User: The target is a PilZ domain-containing protein from Paenibacillus.

Target sequence: MKDMQLLHNGKVYRGQVSYEGNDLMEVSCTDPSSFAGGESVIAFNYRTKAQMRVLRVSQSKLILVPADSELFHIQAAGSQIYDDMYRDEDKVFTSYKLNTYGTLIDDFKTMAVRFTNVSRLGFGFEVNDFSVKMNHVFDTMIMCDEATIHPKLIVRYAHIQEKTIRYGAEIHSISEKDLSKLRYYLVTQQFLAK

Starting antibody Fv, with heavy (HC) and light (LC) chains each numbered sequentially: VH: QVQLVQSGAEVKKPGASVKVSCKASGYNFLEYTIHWVRQAPGQRLEWMGDILPYNGDTGYNQKFKGRVTITRDTSASTAYMELSSLRSEDTAVYYCARQGYIRLDSWGQGTLVTVSS VL: DIVMTQSPLSLPVTPGEPASISCRSRQSLVNFNGYNLLAWYLQKPGQSPQLLIYKASKRASGVPDRFSGSGSGTDFTLKISRVEAEDVGVYYCFQSLERHFTFGGGTKLEIK

Co-folded model of the target and the binder:
Amino acid sequence: MKDMQLLHNGKVYRGQVSYEGNDLMEVSCTDPSSFAGGESVIAFNYRTKAQMRVLRVSQSKLILVPADSELFHIQAAGSQIYDDMYRDEDKVFTSYKLNTYGTLIDDFKTMAVRFTNVSRLGFGFEVNDFSVKMNHVFDTMIMCDEATIHPKLIVRYAHIQEKTIRYGAEIHSISEKDLSKLRYYLVTQQFLAK
Amino acid sequence: QVQLVQSGAEVKKPGASVKVSCKASGYNFLEYTIHWVRQAPGQRLEWMGDILPYNGDTGYNQKFKGRVTITRDTSASTAYMELSSLRSEDTAVYYCARQGYIRLDSWGQGTLVTVSS
Amino acid sequence: DIVMTQSPLSLPVTPGEPASISCRSRQSLVNFNGYNLLAWYLQKPGQSPQLLIYKASKRASGVPDRFSGSGSGTDFTLKISRVEAEDVGVYYCFQSLERHFTFGGGTKLEIK
Repeated sequence: MKDMQLLHNGKVYRGQVSYEGNDLMEVSCTDPSSFAGGESVIAFNYRTKAQMRVLRVSQSKLILVPADSELFHIQAAGSQIYDDMYRDEDKVFTSYKLNTYGTLIDDFKTMAVRFTNVSRLGFGFEVNDFSVKMNHVFDTMIMCDEATIHPKLIVRYAHIQEKTIRYGAEIHSISEKDLSKLRYYLVTQQFLAK
Repeated sequence: QVQLVQSGAEVKKPGASVKVSCKASGYNFLEYTIHWVRQAPGQRLEWMGDILPYNGDTGYNQKFKGRVTITRDTSASTAYMELSSLRSEDTAVYYCARQGYIRLDSWGQGTLVTVSS
Repeated sequence: DIVMTQSPLSLPVTPGEPASISCRSRQSLVNFNGYNLLAWYLQKPGQSPQLLIYKASKRASGVPDRFSGSGSGTDFTLKISRVEAEDVGVYYCFQSLERHFTFGGGTKLEIK
């Protein structure tokens, strides 16, 4: 991990870079409540200095983008709200349609699947196979644009539409490196939806 | 309204089998996993296994491996649990329950199975 | 299997007084998204179990607000702010983190 300092409202915060791409950076810090989405920061170390904006604040991490990022110019349209992953849930989470492919892997079987939607909680998928196991942890490969990720997913629900079934799976575990790729993928979905 | 209605109480001798039914109504039977849970007198609730009616996939508690078989009839919206080679310690109330997301949100009324000589 | 331990086993309570029931799991019940996959059920005498609390702290539909759940990771608590006669029964915690779901041993709440 790479050390990074953040200048924000005249105060310097220390963090560690967990992911650095061409157009976004994930920084772990111990005081994320001091930041809010849209706020300006200067990210620096002994080699670099960049004006950034906070795209997202999570429990222990910040997603930073360049200050001129197009991600802040995209209005979230009244997107279709998919609650099929969390059908009995009190909350509805924003879900984005996608059309990407990957695999679910059980001890004895690999299934090719089409991932149909993504939210912060996980993935919806369709498959032409009756081998899907509920509440079961699958190894996976998921194509996220130019990258692939390999989370473990656990299938939690099924929803029948016409004559097809769509399964909802949440992330069971994911490496920190793949989590950063997933977060980047999720962030870019806001841009691509428009 | 979601409703799970189970078959009536049964008295069996050791070595016999019992098959308990669970008829579902008020929702799409195919989409929701049905679980079987038993409770011996004075004992905790004990998970036995489950089935997704759409594809018939089952999972079992290893304690019951080889003795429990969970099935369904999709045209009758009914799940079944069959327990074989019955012993006196299998005397219990047997429940079916529907799984919403991460919880068992609807329960059948229970079926008392008594195993005695 | 994830072992679930409840205390106390028996809880006599005077009507109108608070009650507190503890549940401990052998391993963390927090999933990747930060949800605690812990539920509380009440089994009233002669009845099937009914859902009270899910995700450790969320009340199921129709459950009175005198019931509250708290805790995270491995330690969870169900509280009843003012016990009523209808609250008599056995309370079970339940985990749904992985397929071989398990229940706690139960806590019998009685009016003294």

Reply: All structures and binding effects here are computed predictions, not laboratory measurements.

User: What do HC T33W and LC Y35F do?

Reply: They are predicted to impair binding severely. Originally, HC Thr33 grazes target Met134 and LC Tyr35 rests against target Leu121. The candidate has no reliable pose, so crowding by tryptophan is only a guess.

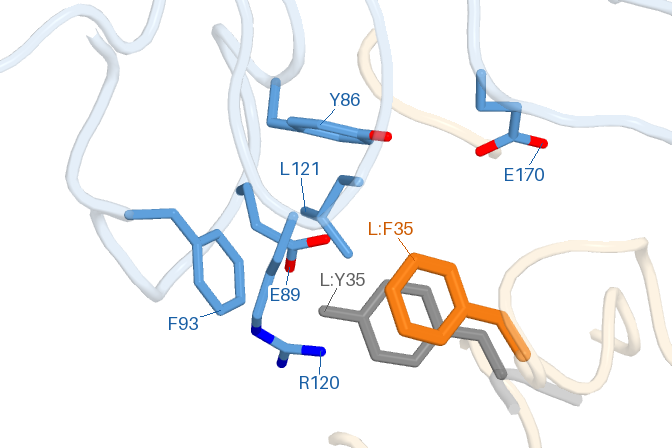
LC Y35F overlaid on the starting pose near Arg120 and Leu121, with the old side chain gray, the new orange and target residues blue. These views use one predicted model apiece and draw its polar contacts as dashes; the description keeps to bonds found in a majority of the models.

User: What about HC E31Q with LC F32Y?

Reply: The predicted effect is neutral. HC Gln31 keeps a hydrogen bond to the target's Ile160 backbone but loses glutamate's salt bridge to Arg87 and hydrogen bond to His159. LC Tyr32 adds target His172 to its Ile171 and Ile174 contacts. The starting design stays.

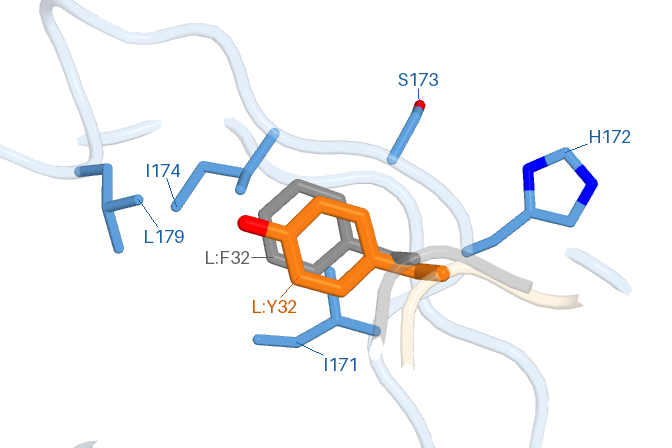
LC F32Y beside Ile171, His172 and Ile174.

User: And HC Y54F with HC Y101R?

Reply: This pair is computed to be unfavorable. HC Phe54 still meets target Phe130 and Ile165. HC Arg101 trades tyrosine's contacts with target Tyr86, Arg156 and Glu170 for Tyr157, and the LC loses hold of Leu121. A positive charge may sit poorly near Arg156.

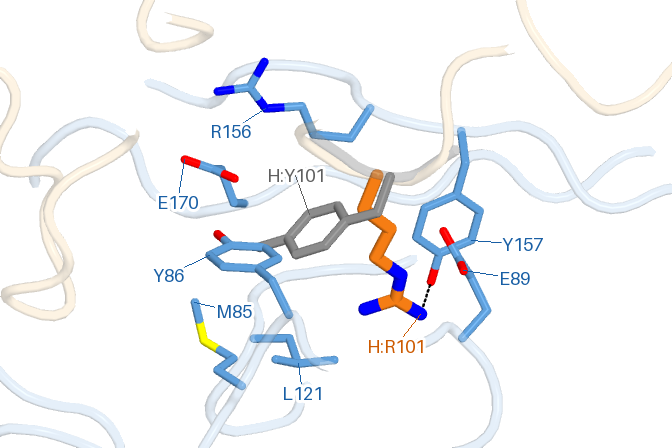
HC Y101R near Arg156, Tyr157 and Glu170.

User: How do HC D57N and HC G100K fare?

Reply: They are expected to enhance affinity, becoming the running best. In CDR-H2, HC Asp57 leaned on target Lys133; asparagine instead hydrogen-bonds to the backbone of Phe130, Ser131 and Val132, plausibly because its amide can donate hydrogens. HC Lys100 reaches target Asp88, where glycine had no lasting contact. Either could be responsible.

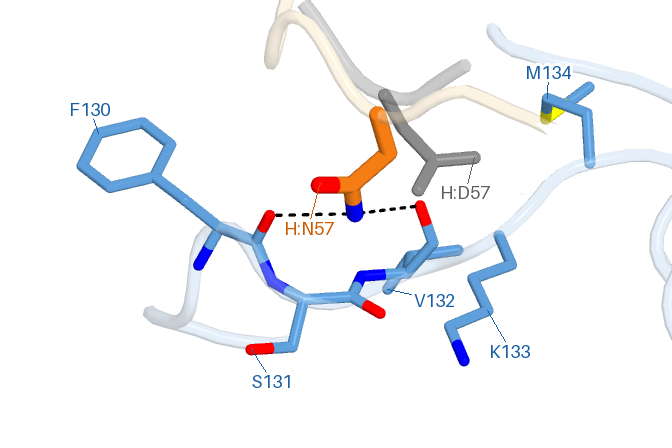
HC D57N beside Phe130, Ser131 and Val132.

User: What happens with HC Y54K and HC K100R?

Reply: The predicted effect is strongly negative, and no dependable pose emerges. HC Lys100 touched target Asp88, while HC Tyr54 covered Phe130, Ile160 and Ile165. Putting a charge on that hydrophobic patch is the likelier problem.

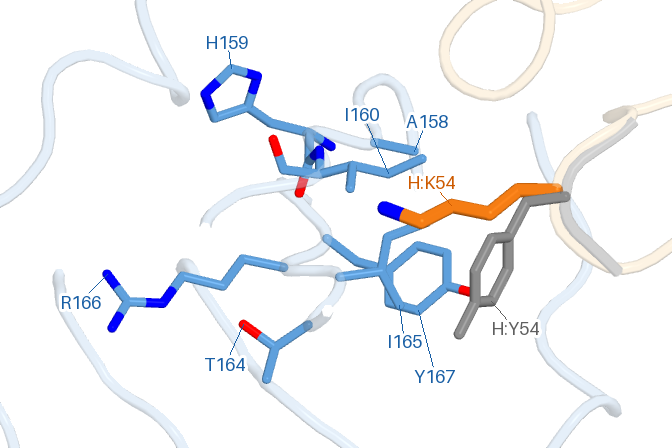
HC Y54K overlaid on the earlier pose near Ile160 and Ile165.

User: How about HC L52F with LC Y54L?

Reply: These are predicted to stabilize the complex and join the running best. HC Leu52 reached only target Met134; phenylalanine also meets Ala158, Ile165 and Tyr167, probably filling a hydrophobic hollow. LC framework position 54 has no persistent contact before or after. Meanwhile, HC Asn57 returns to target Lys133, giving up backbone bonds.

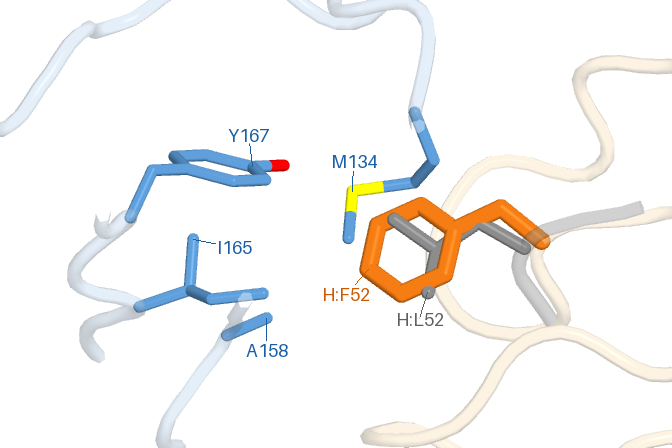
HC L52F among Met134, Ala158, Ile165 and Tyr167.

User: What follows from HC N57Y and LC K55L?

Reply: They are expected to reduce affinity. HC Tyr57 adds target Ser131 to Lys133, and LC Leu55 finds target Tyr86, which lysine did not hold. However, the pose shifts, breaking the salt bridge from HC Arg103 to target Glu89 and the backbone bond from LC Arg99 to target Asn135.

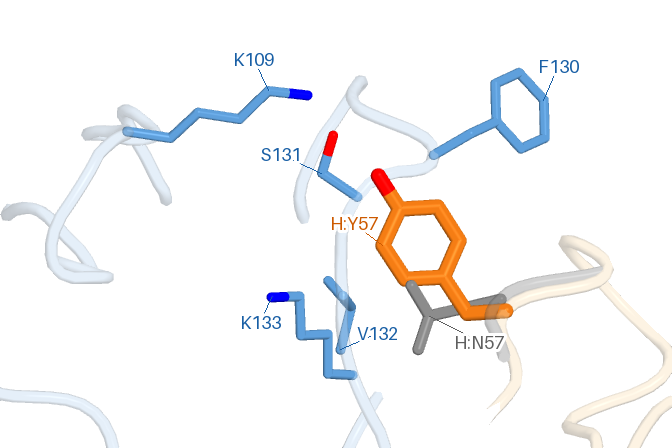
HC N57Y near Ser131 and Lys133.

User: And LC Y35D with LC L97W?

Reply: The pair is predicted to improve binding and becomes the running best. In CDR-L3, LC Trp97 retains leucine's backbone bond to target Arg156 and lays its broad ring against His172, a plausible gain. LC Tyr35 was only skimming the target, and aspartate makes no lasting contact.

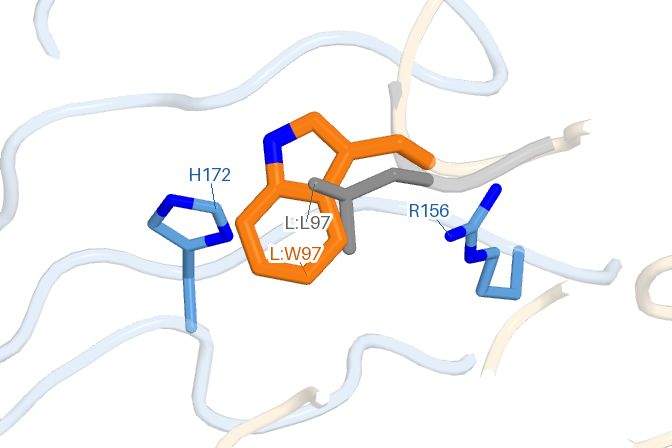
LC L97W beside Arg156 and His172.

User: What do HC I102Y and LC L37Q change?

Reply: Their predicted effect is negative. HC Ile102 sat against target Arg156, which tyrosine only brushes, and neighboring HC Tyr101 loses target Arg156 and Glu170. The larger ring may disturb CDR-H3. LC position 37 stays marginal.

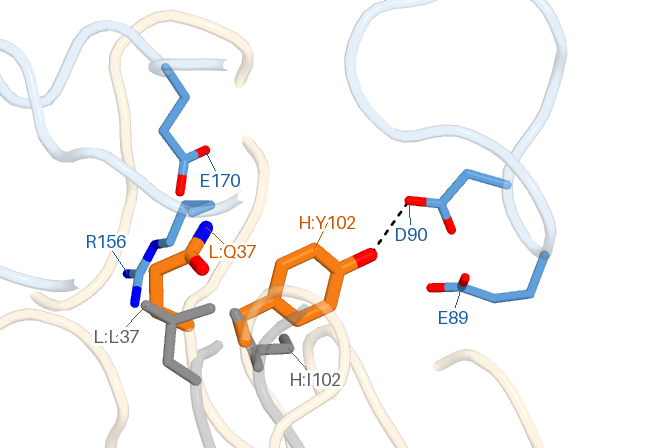
HC I102Y and LC L37Q near Glu89, Arg156 and Glu170.

User: What about HC R103E with LC L54Y?

Reply: This candidate is predicted to destabilize the complex. Replacing HC Arg103 removes the salt bridge to target Glu89, and glutamate, probably repelled by that acidic loop, holds nothing. LC position 54 only grazes target Glu89 either way.

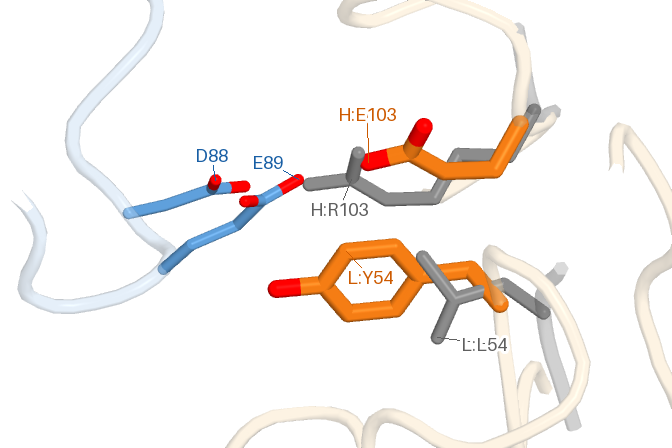
HC R103E and LC L54Y near Asp88 and Glu89.

User: And HC E31L with LC K58R?

Reply: Predicted affinity is essentially unchanged, so the running best stands. HC Leu31 exchanges hydrogen bonds to target His159 and Ile160 for contact with Ile165. LC Arg58 forms a salt bridge with target Asp90, which lysine only brushed, but HC Leu30 and HC Tyr54 leave target Ile160. Gains and losses may cancel.

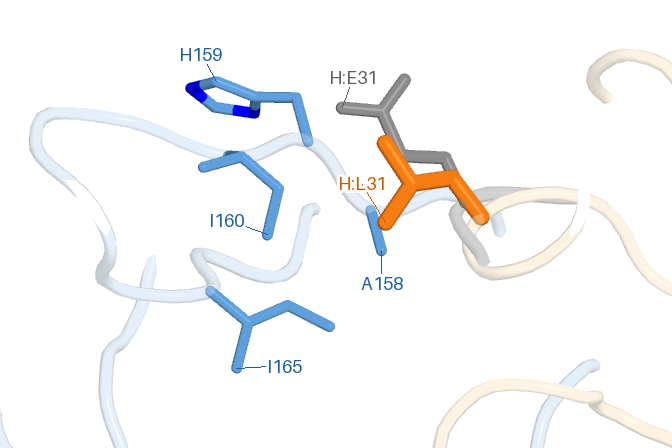
HC E31L beside Ala158, His159, Ile160 and Ile165.

User: How do HC H35R and HC K100Y do?

Reply: They are computed to be highly unfavorable, leaving no trustworthy pose. HC His35 hardly reaches target Asn135, and HC Lys100 by now has no stable contact, so the contacts do not explain this.

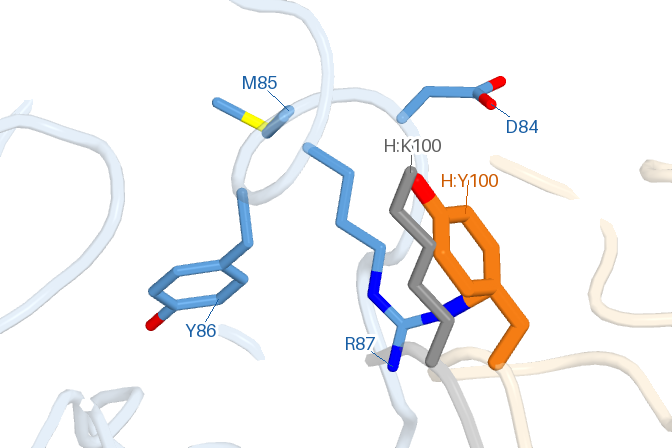
HC K100Y near Tyr86 and Arg87.

User: What of HC N55F with HC I102L?

Reply: A large drop in affinity is expected. HC Asn55 hydrogen-bonds to the backbone of target Phe130 and Val132, which a phenyl ring cannot do. HC Phe55 instead touches target Phe130, Ser131 and Ile165, while HC Phe52 loses target Ile165 and Tyr167. HC Leu102 preserves the target Arg156 contact, making N55F the likelier cause.

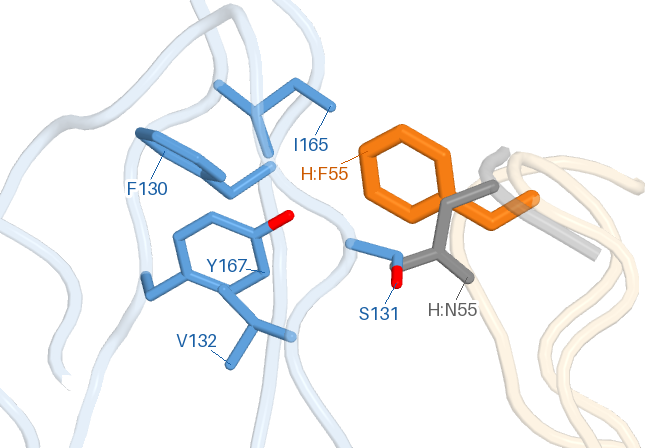
HC N55F near Phe130, Val132 and Ile165.

User: And LC L37G with LC W97L?

Reply: These are predicted to impair binding. LC Leu97 keeps the backbone bond to target Arg156 but gives up His172, while LC Gly37 loses leucine's faint touch on Arg156. This supports a role for tryptophan without isolating it.

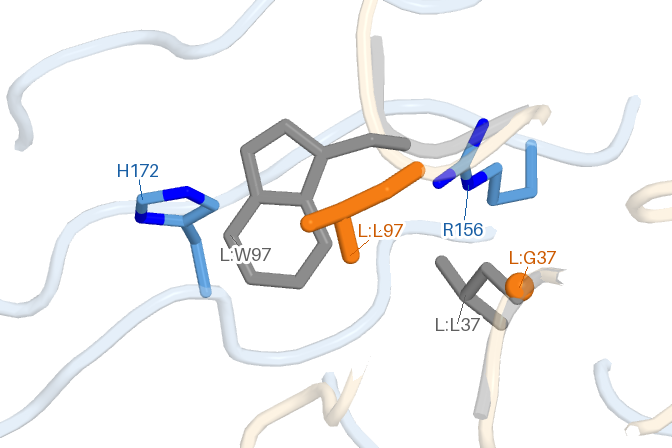
LC W97L and LC L37G near Arg156 and His172.

User: Which design is best overall, and what does this target want?

Reply: The best carries HC L52F, D57N and G100K with LC Y35D, Y54L and L97W. It is predicted to bind far better than the start, with a confidently modelled interface.

Final sequence: VH: QVQLVQSGAEVKKPGASVKVSCKASGYNFLEYTIHWVRQAPGQRLEWMGDIFPYNGNTGYNQKFKGRVTITRDTSASTAYMELSSLRSEDTAVYYCARQKYIRLDSWGQGTLVTVSS VL: DIVMTQSPLSLPVTPGEPASISCRSRQSLVNFNGDNLLAWYLQKPGQSPQLLILKASKRASGVPDRFSGSGSGTDFTLKISRVEAEDVGVYYCFQSWERHFTFGGGTKLEIK

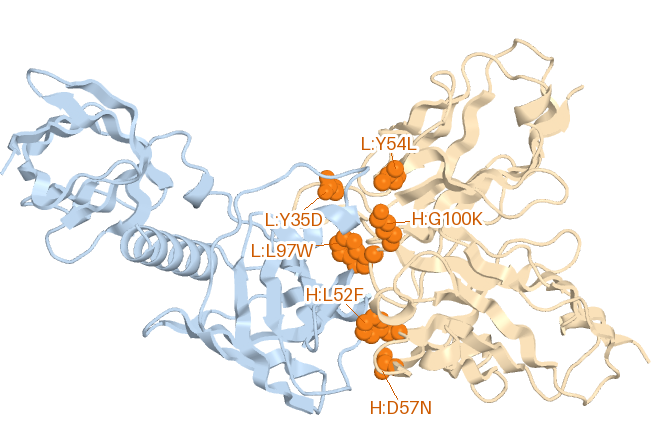
The final complex, with the target pale blue, the binder pale orange and mutated side chains as orange spheres.

The predictions favor aromatics at HC 52 and 54 for the target's hydrophobic patch around Ile165, and small amides at HC 55 and 57 beside its Phe130–Lys133 loop. In CDR-H3, they favor HC Tyr101 and HC Ile102 against target Arg156, with the tyrosine bonding to Glu170, and positive HC Arg103 facing target Glu89. CDR-L3 contributes backbone bonds to target Arg156 and Asn135, plus LC Trp97 against His172. HC 31 and LC 32 appear more tolerant.

Since mutations came in pairs, individual roles remain inferences. The predictions argue against charge at HC 54 or 101, an acid at HC 103, rings at HC 55, 57 or 102, and possibly long or bulky replacements at HC 33 and 35.